A binder for the bacterial ribosomal silencing factor RsfS faces a site where aromatic and aliphatic side chains lie among acidic ones. Covering the nonpolar surface is favorable, but drawing water away from a nearby carboxylate is costly unless a new partner takes its place. All structures and binding effects described here are computed, and experiments would be needed to confirm them.

Target sequence: MKDTLEKSRIDKSRKLAIEIAEIILSKKGEDVVLLHLHEVADFTDFFLLCSANSTTQVDALSDEIVKRLKKQGCFPHHIEGKEALSWVLIDYFDVIVHIMLPDARSLYRIEEFWGDVTREEVYGD

Starting minibinder, 66 residues: MSFDILSSSKRKKIALFAAMEVSDEGLITFPDDPEPVSIEELEEAIKDEEDRKMFRAYVNRALKRR

Predicted complex (target, then binder):
Amino acid sequence: MKDTLEKSRIDKSRKLAIEIAEIILSKKGEDVVLLHLHEVADFTDFFLLCSANSTTQVDALSDEIVKRLKKQGCFPHHIEGKEALSWVLIDYFDVIVHIMLPDARSLYRIEEFWGDVTREEVYGD
Amino acid sequence: MSFDILSSSKRKKIALFAAMEVSDEGLITFPDDPEPVSIEELEEAIKDEEDRKMFRAYVNRALKRR
């Protein structure tokens, strides 16, 4: 029972992460990566990372994600980084979204820190 | 050690937790503050349950990577 509920939660969280990744790709976000934090941590299930090439694109990507998910009744717990737009974090509870300029992404090394978890690259069609 | 990290943004917590050094004695040092703090003291000071879980996950990873 507990394993079944955990698998259902992770499956639901993964579907949300993939939906967000598809929004990112539709707006030309790059290098979309899904990290399976549920394998080693209990504060979230996934980190979803992407790169944007300008602060304007960071802002547009974050706004589009929030807008599209709001239409489905899905709201973030927390958003931060909108003042500088080098790294915007959107906390959807079991999925934490990171929209970053390439320099910020290399500086903070989030992917390197979590290098042992399952890593999925998400590609557009 | 200042507990300014307790009121900081989630991004700042993520960045600092990933960069913290954890000693064999269970002491933590952050890159911008040379004064060490024990794991137990910092964990108890973190009141938000999700932040506490995040901190524990980062401590466990830091200890494993040593």

The binder's first helix lies across target residues Glu80, Trp87, Leu89 and Tyr108, while its third helix runs from the target's Phe43 to Phe113, Trp114 and Asp116. Every mutation is in the binder, and each mutant is compared with the template, the best design so far.

## Mutant 1: Ala15Val

Ala15Val is predicted to impair binding severely. In the first helix, Ala15 rests against target Tyr108, whereas the valine mutant cannot be placed reliably on the target. The branched side chain may be too bulky here, and it is also less suited to a helix.

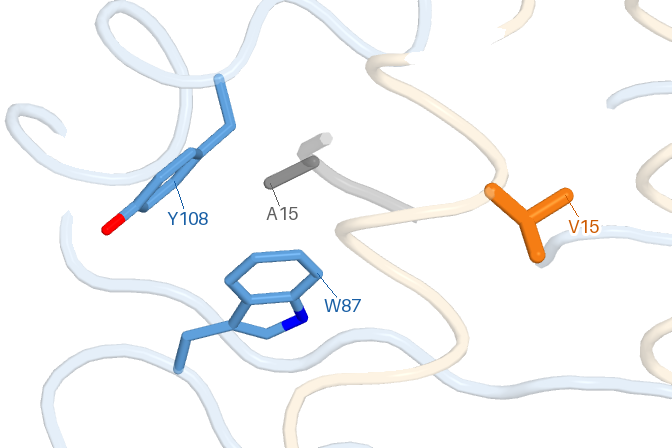
Ala15Val is overlaid on the template's pose, with the old side chain gray, the new one orange, and target Trp87 and Tyr108 blue. These views use one predicted model apiece and draw its polar contacts as dashes; the discussion ignores those that don't recur across predictions.

## Mutant 2: Arg11Ser

With Arg11Ser, predicted binding is greatly reduced. Arg11, in the first helix, lies against target Glu80, Trp87 and Leu89, forming a salt bridge to Glu80 and a hydrogen bond to the Trp87 backbone. Serine still hydrogen-bonds to Glu80 and touches Trp87, but apparently lacks the reach and charge to do more. Binder Ala57 also loses contact with target Ala41.

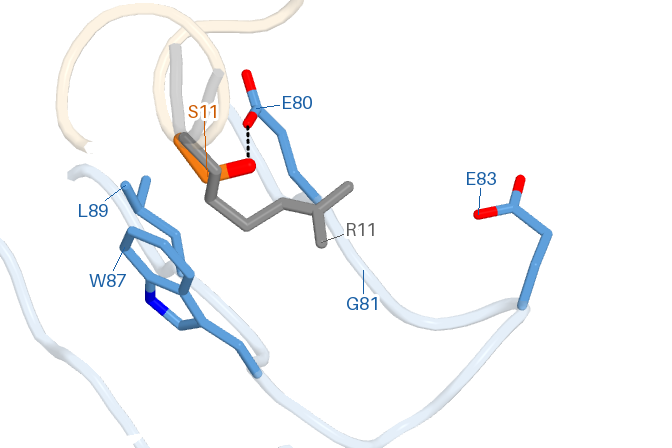
Arg11Ser is shown with target Glu80, Trp87 and Leu89.

## Mutant 3: Lys53Val

The Lys53Val mutant is expected to be a weaker binder. Either residue at this third-helix position touches target Asp42 and Phe43, and binder Tyr58 even gains contact with Phe43, so the contacts do not explain the decline. Lost positive charge near Asp42 or a less stable helix could be responsible.

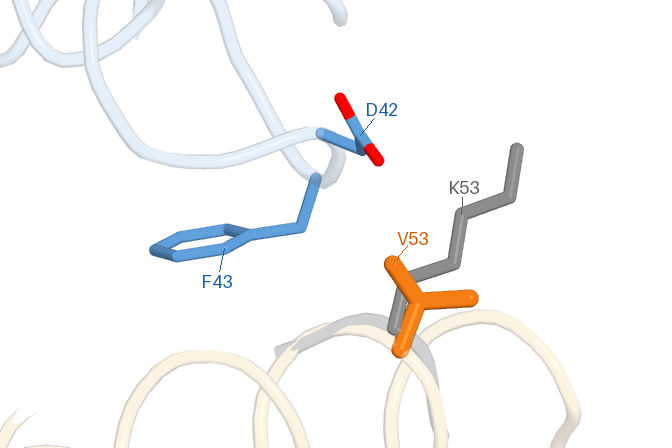
Lys53Val appears beside target Asp42 and Phe43.

## Mutant 4: Arg11Ala

Arg11Ala is predicted to diminish binding sharply. No dependable arrangement of the complex emerges, so the new contacts are unknown. A methyl group presumably cannot replace arginine's ion pair with target Glu80 or its coverage of Trp87 and Leu89.

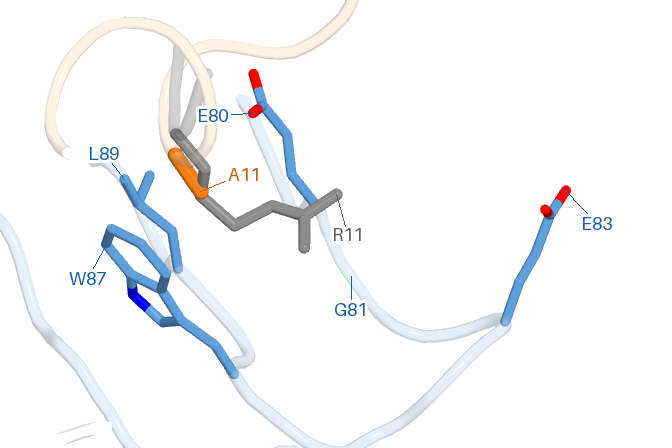
Arg11Ala is drawn with target Glu80, Trp87 and Leu89.

## Mutant 5: Ser9His

Ser9His is expected to give a much weaker binder. From the loop before the first helix, Ser9 hydrogen-bonds to target Glu80. Histidine leaves the binding geometry uncertain, perhaps because its ring cannot fit where the small hydroxyl meets the carboxylate.

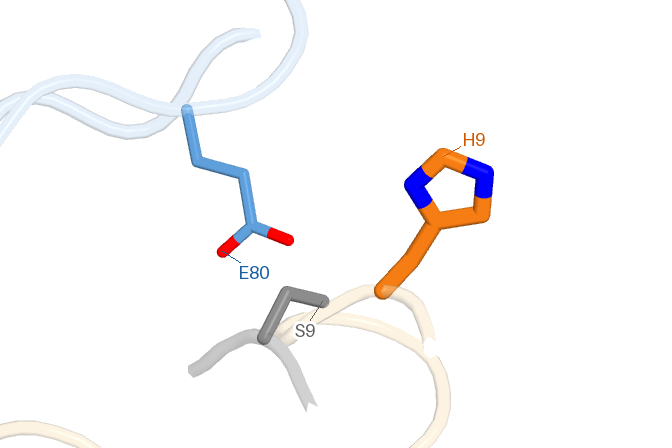
Ser9His is shown with target Glu80.

## Mutant 6: Met54Leu

Predicted binding is reduced by Met54Leu. Both side chains reach target Phe43 from the third helix, but with leucine the binder shifts on the target. Flexible, unbranched methionine may follow the aromatic ring more closely.

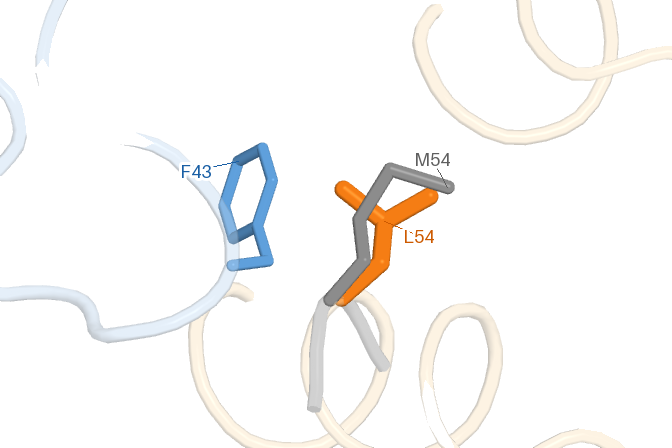
Met54Leu appears beside target Phe43.

## Mutant 7: Tyr58Val

Tyr58Val is predicted to impair binding greatly. Tyr58, in the third helix, nestles against target Phe113 and Trp114 and hydrogen-bonds to the latter. Valine touches both but loses the hydrogen bond, and binder Ile14 parts from target Trp87. The smaller side chain probably fills this aromatic patch poorly.

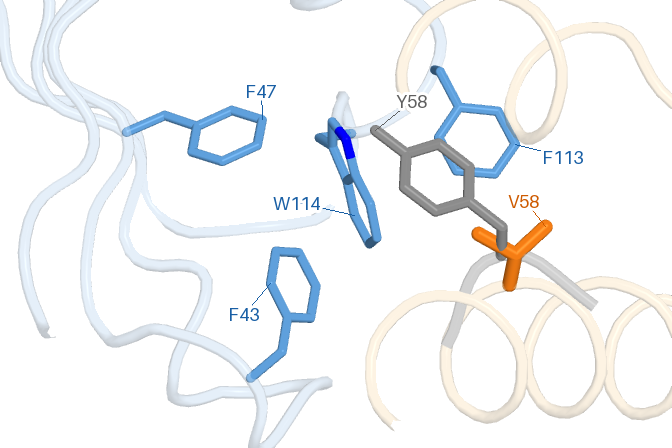
Tyr58Val is drawn among target Phe43, Phe47, Phe113 and Trp114.

## Mutant 8: Lys10Asn

Lys10Asn is predicted to diminish binding. This first-helix position keeps its backbone hydrogen bond to target Glu80 and its contact with Leu89. Neutral asparagine cannot keep the salt bridge to target Asp91, which is the likely cost.

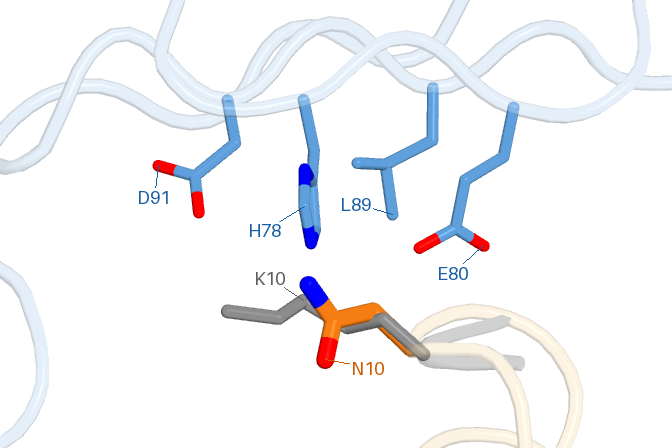
Lys10Asn is shown with target Glu80, Leu89 and Asp91.

## Mutant 9: Arg65Asn

With Arg65Asn, predicted binding is essentially unchanged. Arg65, at the end of the third helix, only grazes target Phe113, while asparagine hydrogen-bonds to that residue's backbone. Such a bond may be worth little more than one to water. The mutation is not retained.

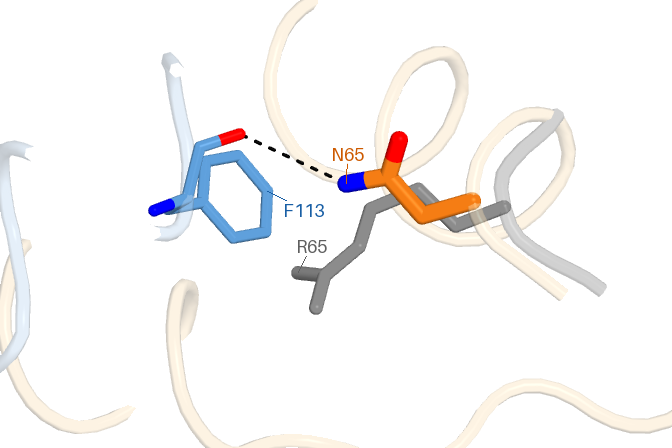
Arg65Asn appears beside target Phe113.

## Mutant 10: Lys10Leu

The Lys10Leu mutant is expected to bind more weakly. Like asparagine, leucine preserves the contacts with target Glu80 and Leu89 but gives up the salt bridge to Asp91. Similar results from polar and nonpolar replacements suggest that the charge matters in this template, which is still the starting design.

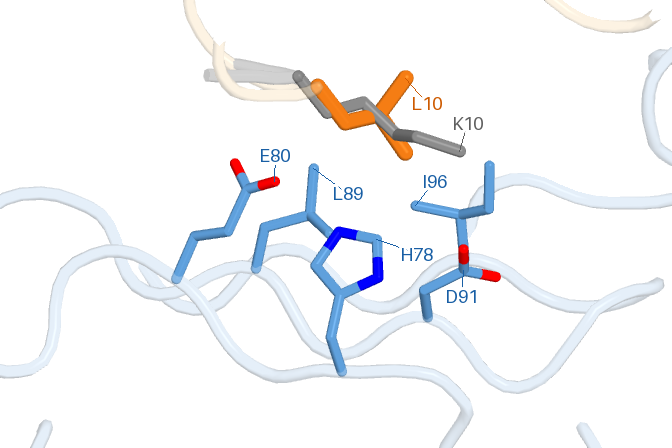
Lys10Leu is drawn with target Glu80, Leu89 and Asp91.

## Mutant 11: Glu50Arg

Glu50Arg is predicted to boost binding. The glutamate, in the third helix, merely brushes target Phe43. Arginine hydrogen-bonds to the backbones of target Phe43 and Phe93, lies against Phe93, and takes over the salt bridge to Asp91 from binder Lys10. A long cation with several hydrogen-bond donors plausibly suits this carboxylate and the nearby carbonyls better than an acid does. This mutant becomes the template.

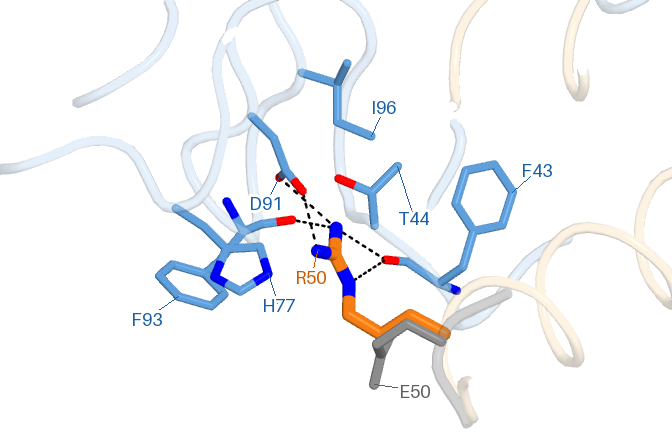
Glu50Arg is shown with target Phe43, Asp91 and Phe93.

## Mutant 12: Arg50Tyr

Arg50Tyr is predicted to impair binding. Tyrosine leans on target Phe43 but loses arginine's hydrogen bonds, salt bridge and contact with Phe93. Binder Lys10 pairs with target Asp91 again, which suggests that Arg50 contributes more than a counter-charge alone.

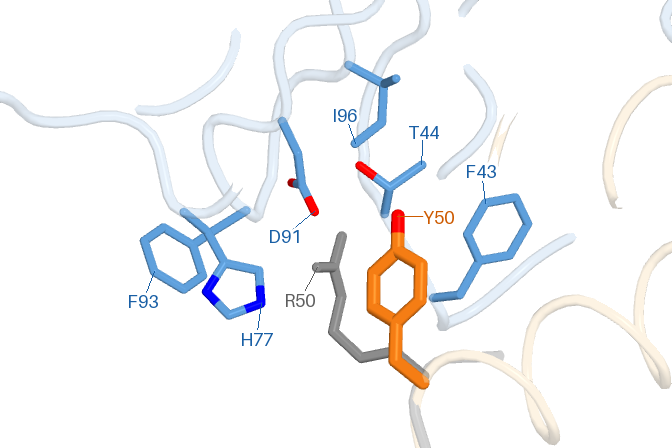
Arg50Tyr is shown with target Phe43, Asp91 and Phe93.

## Mutant 13: Arg61Lys

Predicted binding is sharply reduced by Arg61Lys. In the third helix, lysine keeps the salt bridge to target Asp116 and contact with Phe113 and Trp114, but loses the hydrogen bond to the Phe113 backbone. The binder shifts, and distant contacts rearrange: its Ser9 releases target Glu80, and its Arg11 gains a salt bridge to target Asp91. The guanidinium group of Arg61 thus seems to help position the whole binder.

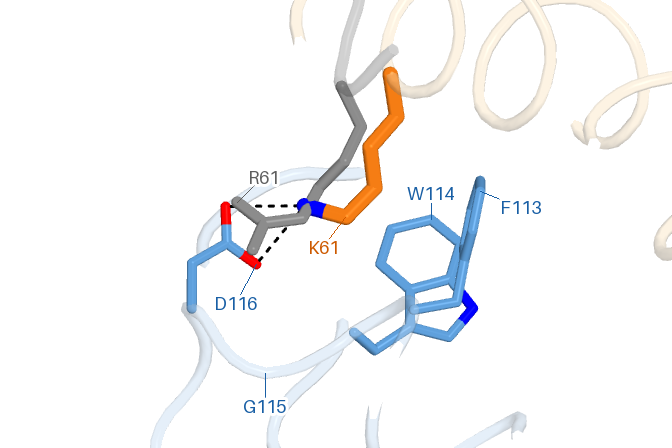
Arg61Lys is drawn with target Phe113, Trp114 and Asp116.

## Mutant 14: Ala18Gln

The Ala18Gln mutant is expected to be a stronger binder. Glutamine keeps this first-helix position in contact with target Phe113 and adds a hydrogen bond to the Tyr108 backbone, probably the source of the gain. Meanwhile, binder Tyr58 meets target Phe43, and binder Ile14 leaves target Ile110. Gln18 joins Arg50 in the template.

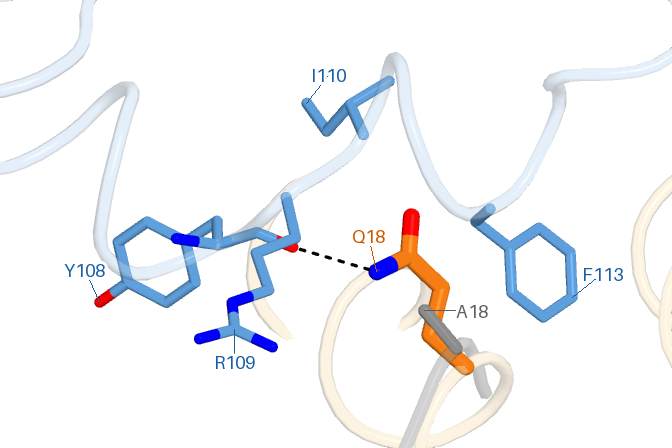
Ala18Gln appears with target Tyr108, Ile110 and Phe113.

## Mutant 15: Arg11Leu

Arg11Leu is predicted to diminish binding. Leucine still covers target Glu80, Trp87 and Leu89, and binder Gln18 gains contact with target Ile110, but the salt bridge to Glu80 and the hydrogen bond to Trp87 disappear. The penalty is milder than those of serine and alanine in the earlier template, suggesting that both arginine's hydrocarbon stem and its charged tip contribute.

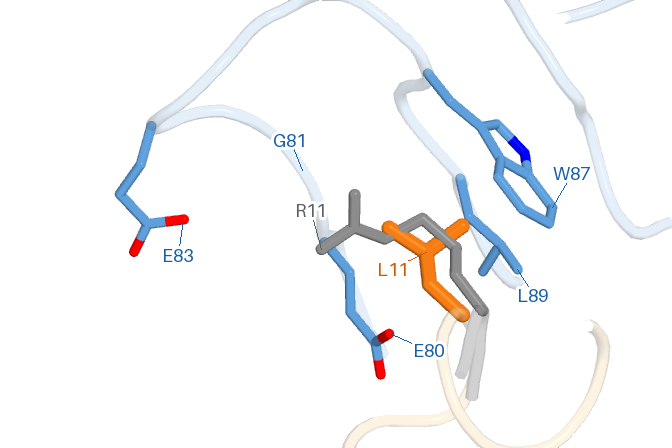
Arg11Leu is shown with target Glu80, Trp87 and Leu89.

## Mutant 16: Tyr58Asp

With Tyr58Asp, predicted binding is greatly reduced. Aspartate touches target Phe113 but loses tyrosine's contacts with Phe43 and Trp114, including the hydrogen bond, and binder Ala57 also separates from Phe43. As with valine, the missing ring is the likely problem, perhaps compounded by placing a charge among nonpolar groups.

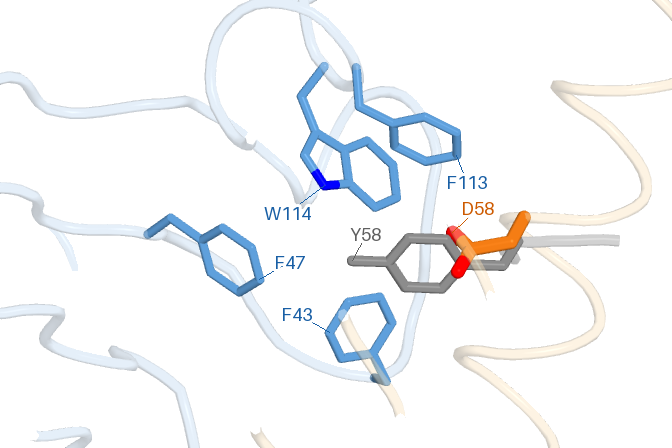
Tyr58Asp is drawn among target Phe43, Phe47, Phe113 and Trp114.

## Mutant 17: Phe17Tyr

Phe17Tyr is predicted to improve binding. Neither residue at this first-helix position touches the target consistently, so direct contacts offer no explanation. The hydroxyl might act through the binder's own fold. The mutation is carried forward.

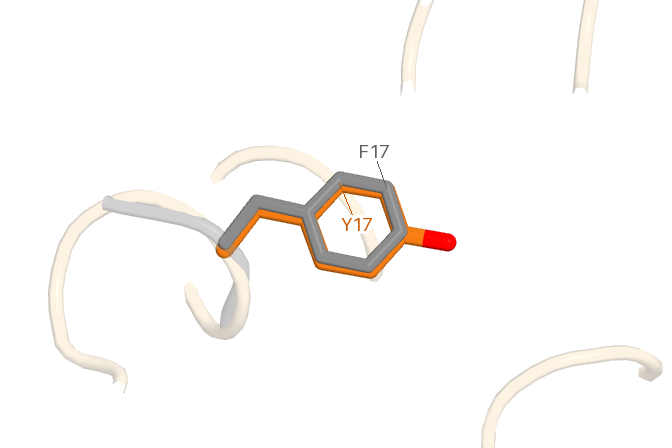
Phe17Tyr is shown with no target residue near enough to be drawn.

## The resulting design

The best design is Phe17Tyr/Ala18Gln/Glu50Arg, which is expected to be a much stronger binder than the starting protein. Its interface is modelled with confidence.

Final sequence: MSFDILSSSKRKKIALYQAMEVSDEGLITFPDDPEPVSIEELEEAIKDERDRKMFRAYVNRALKRR

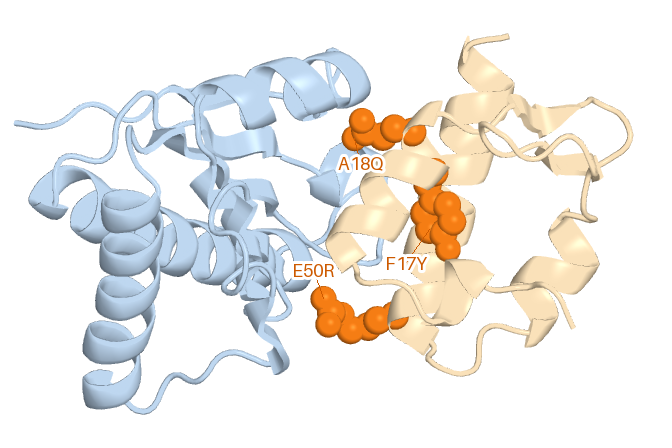
The whole complex shows the target in pale blue and the binder in pale orange, with the Phe17Tyr/Ala18Gln/Glu50Arg side chains as orange spheres.

## What RsfS asks of a binder

In and just before the first helix, the predictions favor a small hydrogen-bond donor, Ser9, and a long cation, Arg11, facing target Glu80. Binder Lys10, Arg11 and Ile14 together cover target Leu89 and Trp87. Beside target Tyr108, they favor a small Ala15 and a Gln18 long enough to reach the backbone. Tyrosine is preferred at binder position 17, for reasons that remain unclear.

In the third helix, the predictions favor arginines at positions 50 and 61, which pair with target Asp91 and Asp116 respectively while also bonding to the target backbone. Between them, flexible Lys53 and Met54 suit target Phe43, and the large ring of Tyr58 spans target Phe43, Phe113 and Trp114. Its hydrogen bond to Trp114 is absent from the final model, so the ring may matter more than the hydroxyl. Binder position 65 tolerates either arginine or asparagine.

The predictions argue against greater bulk at binder positions 9 and 15, branched replacements at 53 and 54, small or acidic residues at 58, and leaving target Asp91 without a cationic partner. They also disfavor replacing the arginines at 11, 50 and 61, even with lysine in the case of 61.